Antibody edits against an excisionase family DNA-binding protein

The target is an excisionase family DNA binding domain-containing protein from Bacillota, possibly a single domain of it: MSVPYINYKQLEEFYTIKGTCELFEMSKSELKAACEKYNVQPRQNEIGVYGFVKYDICRLHNLLYYEGRNHDSDVREEDPWA

The starting antibody Fv, numbered sequentially along each chain, is: VH: QVQLQESGAEVMKPGASVKISCKATGYSITRYPLEWVKQRPGHGLEWIGEIKVGNGEQYYNEKFKGKATFTADTSSNTAYMQLSSLTSEDSAVYYCARLGVLDDYWGQGTTLTVSS VL: DIELTQSPATLSVTPGDSVSLSCRASQSIYDFLHWYQQKSHESPRLLIKYATQLESGIPSRFSGSGSGTDFTLSINSVETEDFGMYFCQQFMYPLLTFGGGTKLEIK

A model of the two together, with the target as the first chain:
Amino acid sequence: MSVPYINYKQLEEFYTIKGTCELFEMSKSELKAACEKYNVQPRQNEIGVYGFVKYDICRLHNLLYYEGRNHDSDVREEDPWA
Amino acid sequence: QVQLQESGAEVMKPGASVKISCKATGYSITRYPLEWVKQRPGHGLEWIGEIKVGNGEQYYNEKFKGKATFTADTSSNTAYMQLSSLTSEDSAVYYCARLGVLDDYWGQGTTLTVSS
Amino acid sequence: DIELTQSPATLSVTPGDSVSLSCRASQSIYDFLHWYQQKSHESPRLLIKYATQLESGIPSRFSGSGSGTDFTLSINSVETEDFGMYFCQQFMYPLLTFGGGTKLEIK
Repeated sequence: MSVPYINYKQLEEFYTIKGTCELFEMSKSELKAACEKYNVQPRQNEIGVYGFVKYDICRLHNLLYYEGRNHDSDVREEDPWA
Repeated sequence: QVQLQESGAEVMKPGASVKISCKATGYSITRYPLEWVKQRPGHGLEWIGEIKVGNGEQYYNEKFKGKATFTADTSSNTAYMQLSSLTSEDSAVYYCARLGVLDDYWGQGTTLTVSS
Repeated sequence: DIELTQSPATLSVTPGDSVSLSCRASQSIYDFLHWYQQKSHESPRLLIKYATQLESGIPSRFSGSGSGTDFTLSINSVETEDFGMYFCQQFMYPLLTFGGGTKLEIK
């Protein structure tokens, strides 16, 4: 039930929420729960799309790999998960 | 509370093998990677490797491949490290640890002395 | 693999001195670096997380700085309880590594 191995040197500079779910092999609700647990929030890129920059991906992956997954969390006001 | 309790000190002869245990309480060893660390006086801390008991994955520092072997017993919530073909270079304190990015838990250390 | 080089190996000081301990990574690790303190006959304990974040319960005379490849642990006005070993540790997956350590000892 852990995230797969990721070679950080090969990561893109930005991943959409969907792209991050694919990268971590987890559902959107699982990713949302992990983000709430570790306080890693989606950012908007220059065209307004929500996702995660490379640093966020690495930090979140490290936390998930070593500390395990969390449960789902509540929806925020501006919902990047919709 | 998370606690890691290691087995007691060992005195061994060169060429022997030894098995160090690490019993976890307060969490299941299947949930998080467990690290093994070597410390010789004057040499600092050396990461030996990790075991992910839940899926069986193991990663070894290249220096310790063929020297260290990790196993675990989920029914007793205990991890093990076996060191083979002991030499004086293996004399050290050995730690098991759960090294998260937000917190850490360390065993008390197991002193291994290899002498003729 | 990412190597961590700590310097100096030994730092002899008088209580009240301020000191800096260096850790250099062989390649960028962002701020994925922890600092540990180890006193005689004890297990290591976490001091600083993510290069700069002081662990709860650690005195404010300790601070961390740096990112990328060059990292510093600073102790402002060393106290007698601070003598011991200090290790940096990187946590970029898949390989965890420790620096060789710096011994802080009384002059």

All structures and binding outcomes here are computational estimates, and none has been measured.

Suppose heavy-chain V101F and light-chain M92Y are introduced. What happens to binding? Little change is predicted. Heavy-chain Phe101 still touches target Leu63 but gives up valine's contact with Asn62 and backbone hydrogen bond to Glu67. Light-chain Tyr92 keeps target Tyr8 and adds Cys58. Gains and losses may cancel, and the starting design remains the incumbent.

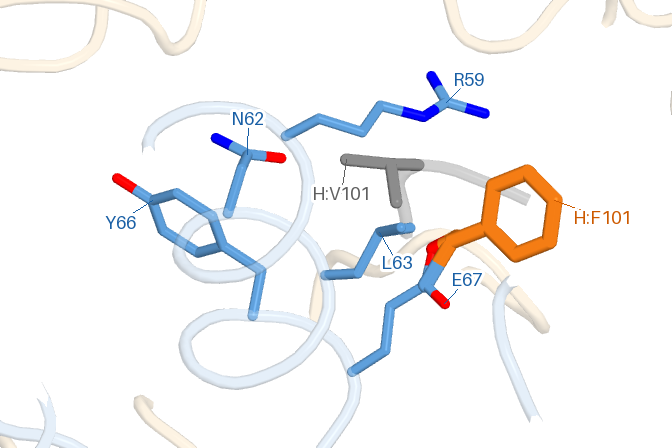
Heavy-chain V101F near target Asn62, Leu63 and Glu67, with the old side chain gray, the new one orange and target residues blue. Here and below, any dashes link polar atoms that lie close in one sampled model; a bond that most other predictions lack is treated as absent in the text.

Is the variant with heavy-chain L102V and light-chain F32T a stronger binder? No, it is predicted to be far weaker. Heavy-chain Leu102 lies against target Tyr38, Leu63 and Glu67, and light-chain Phe32 against Tyr55, Cys58 and Arg59. Shrinking both plausibly removes too much packing, though the variant cannot be placed reliably on the target.

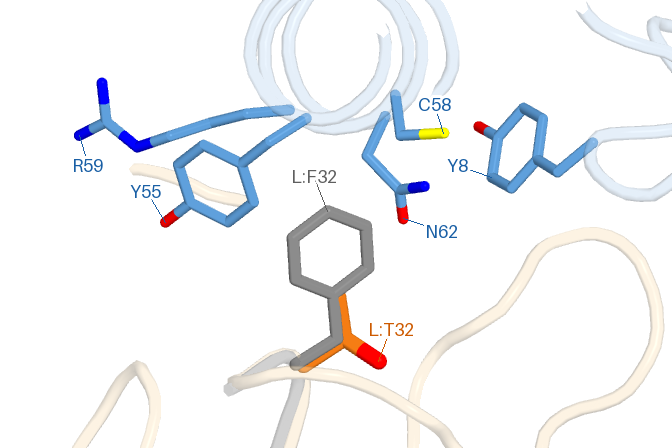
Light-chain F32T, laid onto the earlier pose, beside target Tyr55, Cys58 and Arg59.

Would one expect light-chain Y30W with F32L to bind less well than the incumbent? Yes, weaker binding is expected. Both original rings rest on target Tyr55. Enlarging one and making the other aliphatic may spoil that fit, but no trustworthy structure emerges to show how.

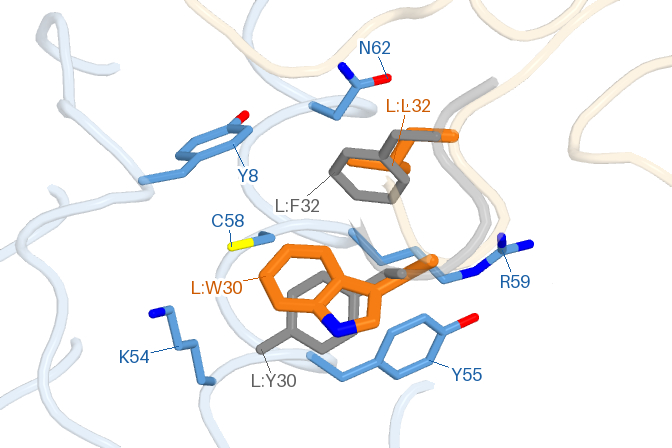
Light-chain Y30W and F32L near target Tyr55, Cys58 and Arg59.

How would you characterise heavy-chain V101P with light-chain Y93D? Predicted binding improves. Heavy-chain Pro101 keeps target Leu63 and reaches Tyr66, losing valine's Asn62 contact and backbone bond to Glu67. Light-chain Asp93 trades tyrosine's packing against target Tyr5, Tyr8, His61 and Tyr65 for a hydrogen bond to Tyr5. Proline may usefully stiffen the third heavy-chain loop, but the contacts alone do not explain the gain. This variant becomes the incumbent.

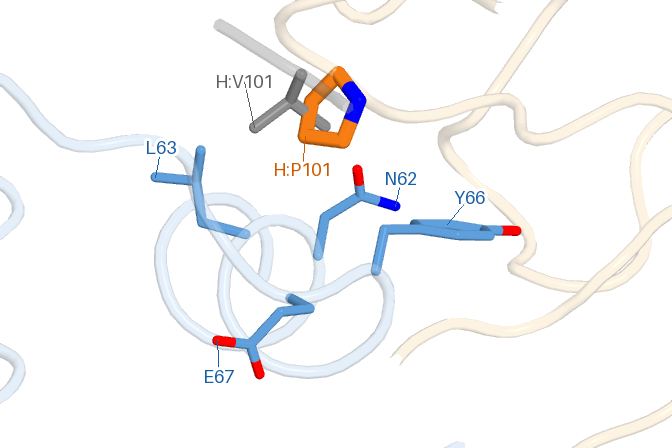
Heavy-chain V101P among target Asn62, Leu63, Tyr66 and Glu67.

If we make heavy-chain L102S and light-chain F32W, do we lose affinity? Yes, predicted affinity falls sharply, and the binding position becomes uncertain. Serine removes the hydrophobic side chain that meets target Leu63, while tryptophan may be too bulky for phenylalanine's place against target Tyr55, Cys58 and Arg59.

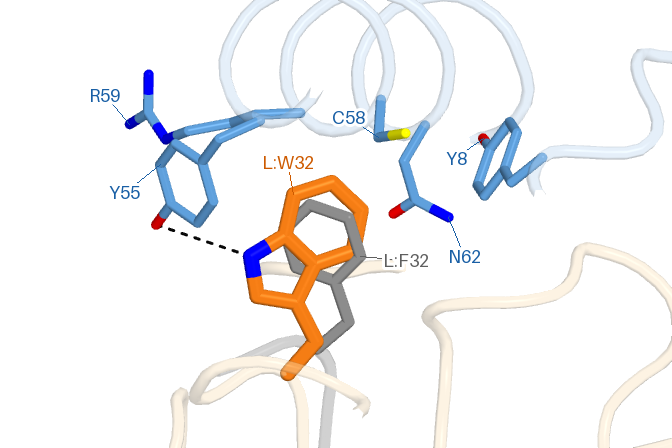
Light-chain F32W beside target Tyr55, Cys58 and Arg59.

Suppose heavy-chain G100S and L102P are introduced. What follows? Predicted binding weakens greatly. Where glycine only grazes target Tyr66, serine rests on it and hydrogen-bonds to its backbone. However, heavy-chain positions 101 and 102 both lose target Leu63. Consecutive prolines may distort the loop more than a new bond can repay.

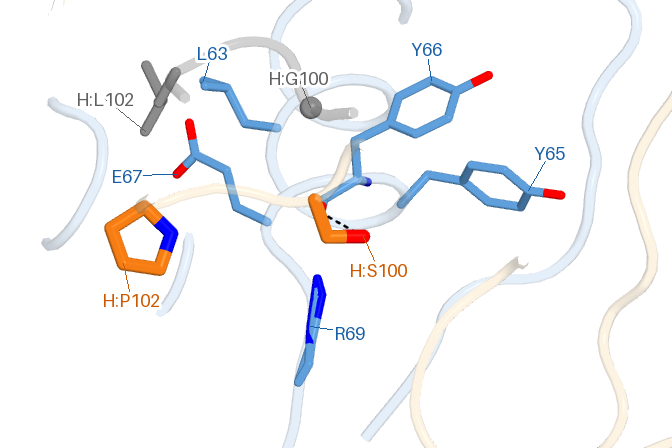
Heavy-chain G100S and L102P near target Leu63 and Tyr66.

Does heavy-chain R31L with P33Q make a stronger binder? No, a weaker one is predicted. Heavy-chain Arg31 hardly reaches target Glu67, whereas leucine meets Arg69 and His71 and bonds backbone to backbone with Arg69. Heavy-chain Gln33 keeps target Tyr66 but swaps proline's packing on Tyr65 for a bond to its backbone. The added contacts leave the decline unexplained, though losing proline's rigidity could contribute.

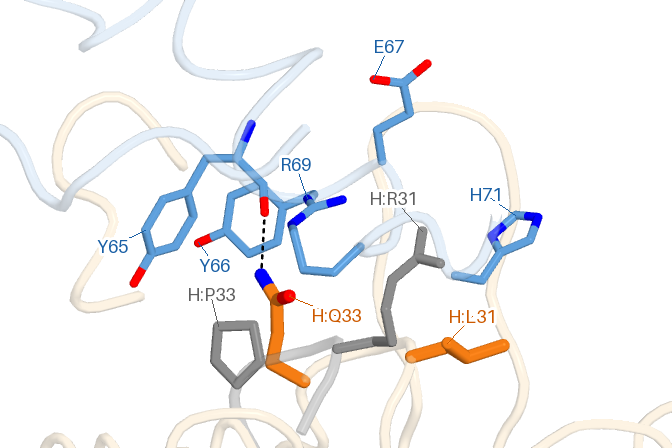
Heavy-chain R31L and P33Q near target Tyr65, Tyr66, Arg69 and His71.

Should heavy-chain Y105F with light-chain Y30H bind less well than the incumbent? Yes, much weaker binding is anticipated, with no dependable model of the complex. Heavy-chain Tyr105 has no consistent target contact, so suspicion falls on the smaller, more polar histidine facing target Tyr55. An indirect effect of the heavy-chain edit remains possible.

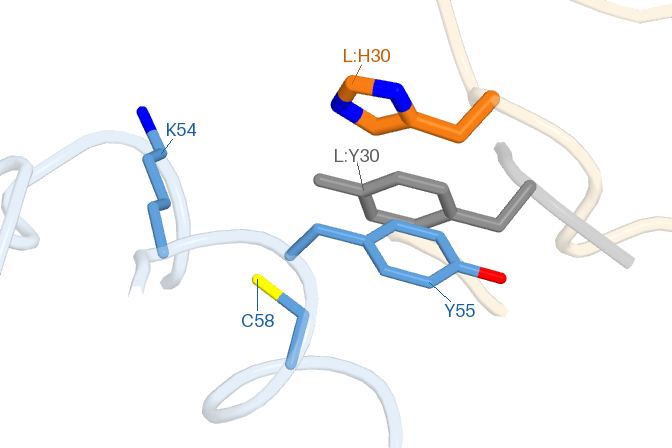
Light-chain Y30H beside target Lys54, Tyr55 and Cys58.

What is the outcome of light-chain D31G with F32W? Predicted binding is severely impaired, and the docking is unreliable. Light-chain Asp31 both touches and hydrogen-bonds to target Tyr55, and glycine has no side chain to offer. Tryptophan again replaces the neighbouring phenylalanine, so either edit could be responsible.

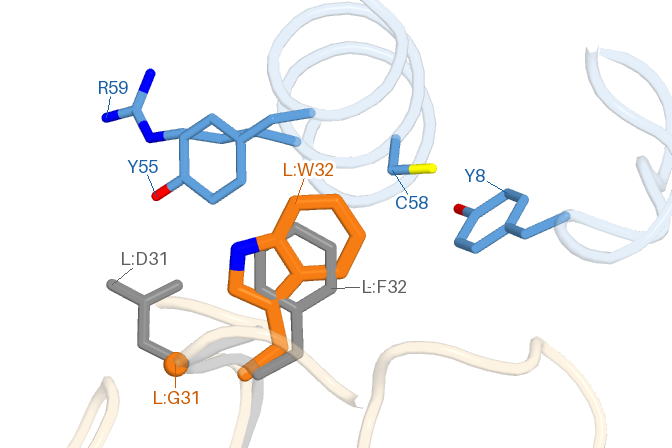
Light-chain D31G and F32W, laid onto the earlier pose, near target Tyr55, Cys58 and Arg59.

If we make heavy-chain L102V and Y105R, do we lose affinity? Yes, computed affinity falls. The shorter valine touches target Glu67 instead of Leu63, and heavy-chain Pro33 loses target Tyr66. Arginine, like the tyrosine it replaces, makes no lasting target contact. Poorer hydrophobic packing is a plausible cause.

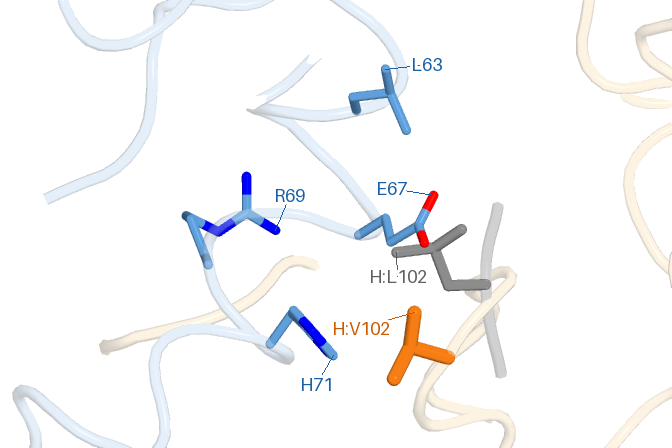
Heavy-chain L102V near target Leu63 and Glu67.

Suppose heavy-chain P33M and G100V are introduced. What happens to binding? It is predicted to weaken drastically. Heavy-chain Pro33 sits against target Tyr65 and Tyr66, with heavy-chain Gly100 just brushing Tyr66. Larger side chains may crowd these rings, although the model is too uncertain to confirm it.

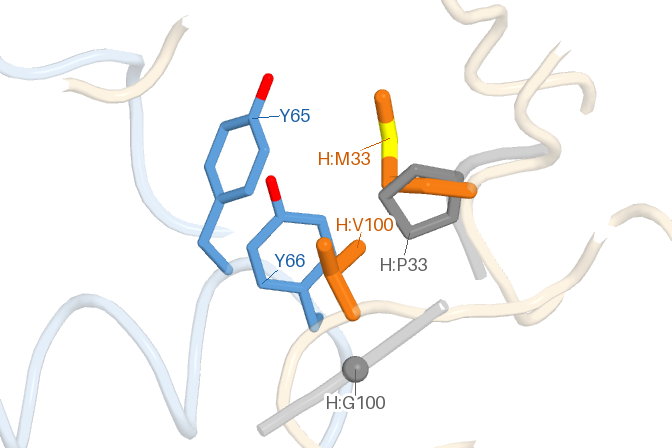
Heavy-chain P33M and G100V, laid onto the earlier pose, beside target Tyr65 and Tyr66.

Is the variant with heavy-chain G100A and light-chain F91T stronger? No, it is predicted to bind about as well. Alanine, like glycine, only skims target Tyr66. Threonine keeps the backbone bond to target Asn62 and replaces ring packing with a second hydrogen bond. Light-chain Phe32 and Tyr50 also gain target Asn62, but light-chain Pro94 loses Tyr65 and Tyr66, perhaps offsetting this. The incumbent stays.

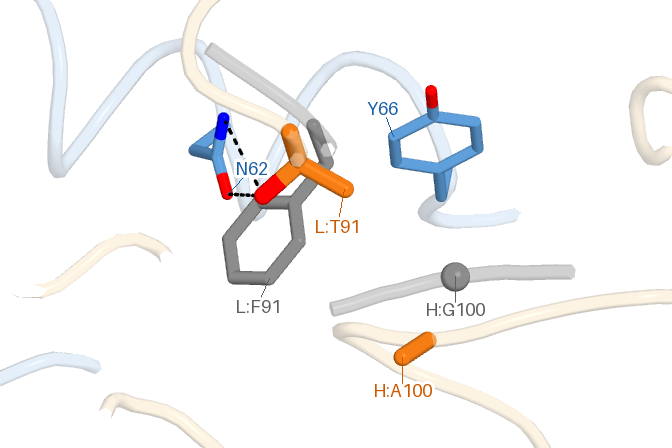
Light-chain F91T and heavy-chain G100A with target Asn62 and Tyr66.

Would one expect heavy-chain N55E with light-chain F91S to bind less well? No, better binding is expected. Glutamate hydrogen-bonds to target Ser2, where asparagine has no regular partner. Light-chain Ser91 bonds to target Asn62 through both backbone and side chain, and the missing ring may make room for light-chain Phe32 and Tyr50, which now reach Asn62 too. Threonine makes similar contacts without a net gain, so serine cannot be credited alone. Both edits enter the incumbent.

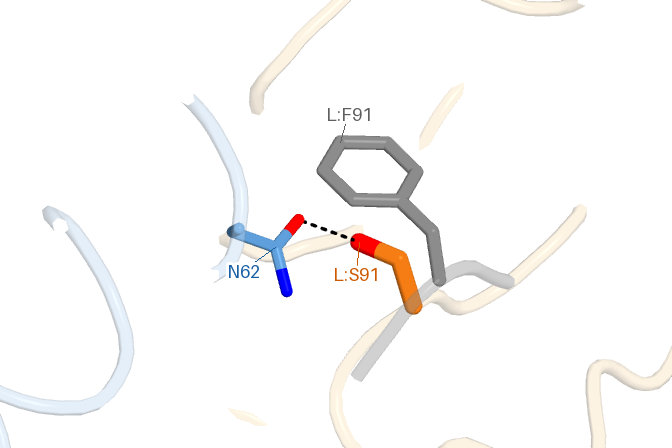
Light-chain F91S beside target Asn62.

How would you characterise heavy-chain K52R with light-chain Y30L? Predicted binding is heavily impaired. Arginine keeps lysine's contact with target Tyr65 but loses its hydrogen bond to the Val3 backbone. Leucine still touches target Tyr55, though without an aromatic face. These modest contact changes do not fully account for so large a drop.

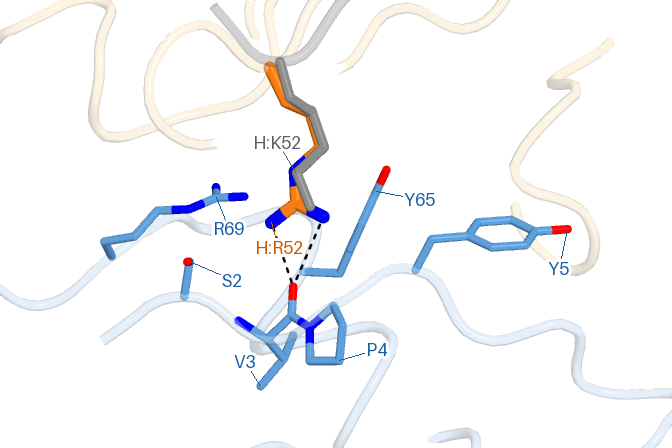
Heavy-chain K52R near target Ser2, Val3 and Tyr65.

If we make heavy-chain G54Y and light-chain Y50F, do we lose affinity? No, predicted affinity holds about level. Heavy-chain Tyr54 leans on target Arg69, which glycine scarcely touches. Light-chain Phe50 contacts target Asn62 and Leu63 but lacks the hydroxyl that bonds to Asn62. The effects may balance or both be small, and neither edit is kept.

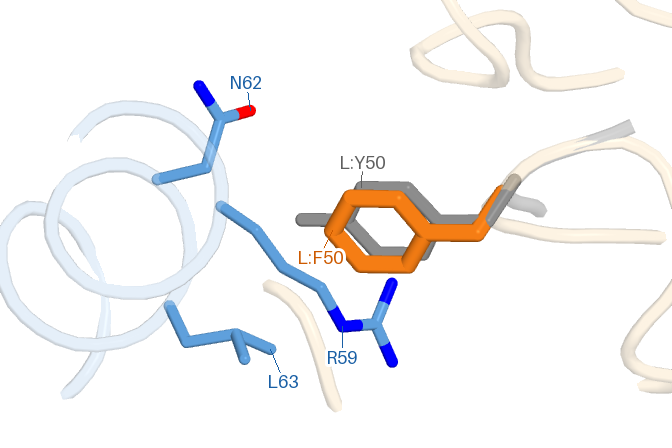
Light-chain Y50F beside target Arg59, Asn62 and Leu63.

Suppose heavy-chain L99Y and light-chain Y30E are introduced. What follows? Binding is predicted to be far weaker, with no credible placement on the target. Heavy-chain Leu99 only grazes target Tyr66, and a bulkier ring may not fit there. Glutamate puts a charge where an aromatic ring meets target Tyr55, probably a poor exchange.

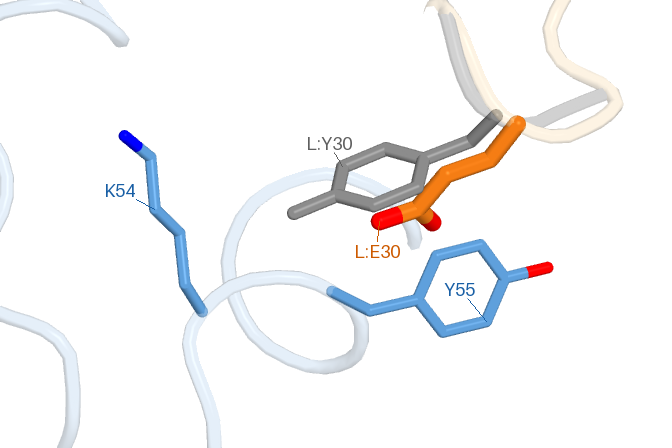
Light-chain Y30E, laid onto the earlier pose, near target Lys54 and Tyr55.

Does heavy-chain L99M with light-chain Y30M make a stronger binder? No, it is predicted to be weaker. Heavy-chain Met99 retains the marginal contact with target Tyr66, and light-chain Met30 still meets target Tyr55. The contacts reveal little, but a flexible side chain may pack less well than tyrosine's flat ring.

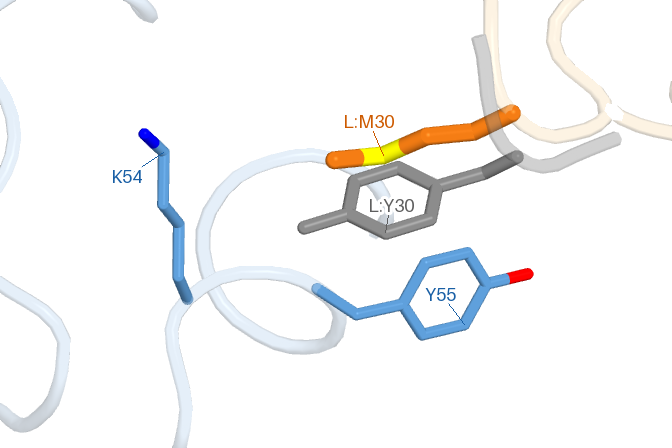
Light-chain Y30M near target Lys54 and Tyr55.

Should heavy-chain D103E with light-chain P94K bind less well than the incumbent? No, better binding is anticipated. Lysine preserves proline's packing on target Tyr5 and adds a hydrogen bond to Tyr65, its long side chain offering both a hydrocarbon surface and a polar tip. Neither acid at heavy-chain position 103 steadily touches the target, so lysine is the likelier contributor, though it is not tested alone. This variant becomes the incumbent.

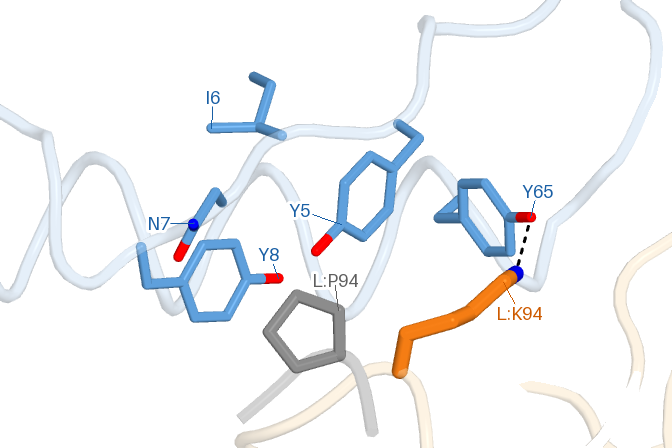
Light-chain P94K beside target Tyr5 and Tyr65.

The best design carries heavy-chain N55E, V101P and D103E with light-chain F91S, Y93D and P94K. It is predicted to bind far better than the start, and its modelled interface is moderately confident. Its sequence is: VH: QVQLQESGAEVMKPGASVKISCKATGYSITRYPLEWVKQRPGHGLEWIGEIKVGEGEQYYNEKFKGKATFTADTSSNTAYMQLSSLTSEDSAVYYCARLGPLEDYWGQGTTLTVSS VL: DIELTQSPATLSVTPGDSVSLSCRASQSIYDFLHWYQQKSHESPRLLIKYATQLESGIPSRFSGSGSGTDFTLSINSVETEDFGMYFCQQSMDKLLTFGGGTKLEIK

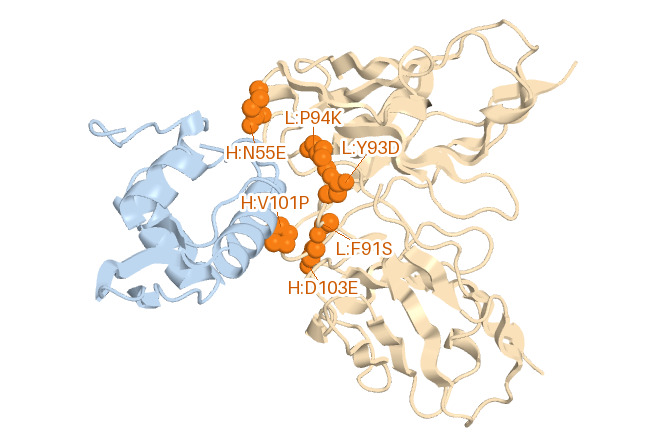
The final complex, with the target pale blue, the binder pale orange and side chains that differ from the start as orange spheres.

The predictions favor keeping light-chain Tyr30, Asp31 and Phe32, two rings flanking a hydrogen-bonding acid, against target Tyr55, Cys58 and Arg59. Every variant altering them fares worse, although always with two edits at once. At target Asn62, they favor a small hydroxyl side chain at light-chain position 91, with an aromatic at light-chain 50.

Around target Leu63, Tyr65 and Tyr66, the predictions favor compact prolines at heavy-chain 33 and 101, with heavy-chain Glu50 and light-chain Lys94 hydrogen-bonding to Tyr65. Heavy-chain Glu55 reaches target Ser2, and heavy-chain Arg31 forms a salt bridge with target Asp74 in the final model. The predictions discourage bulk at heavy-chain 100 and replacing heavy-chain Lys52 or Leu102, even though that leucine ends without a steady target contact. Extra contacts alone do not guarantee better predicted binding.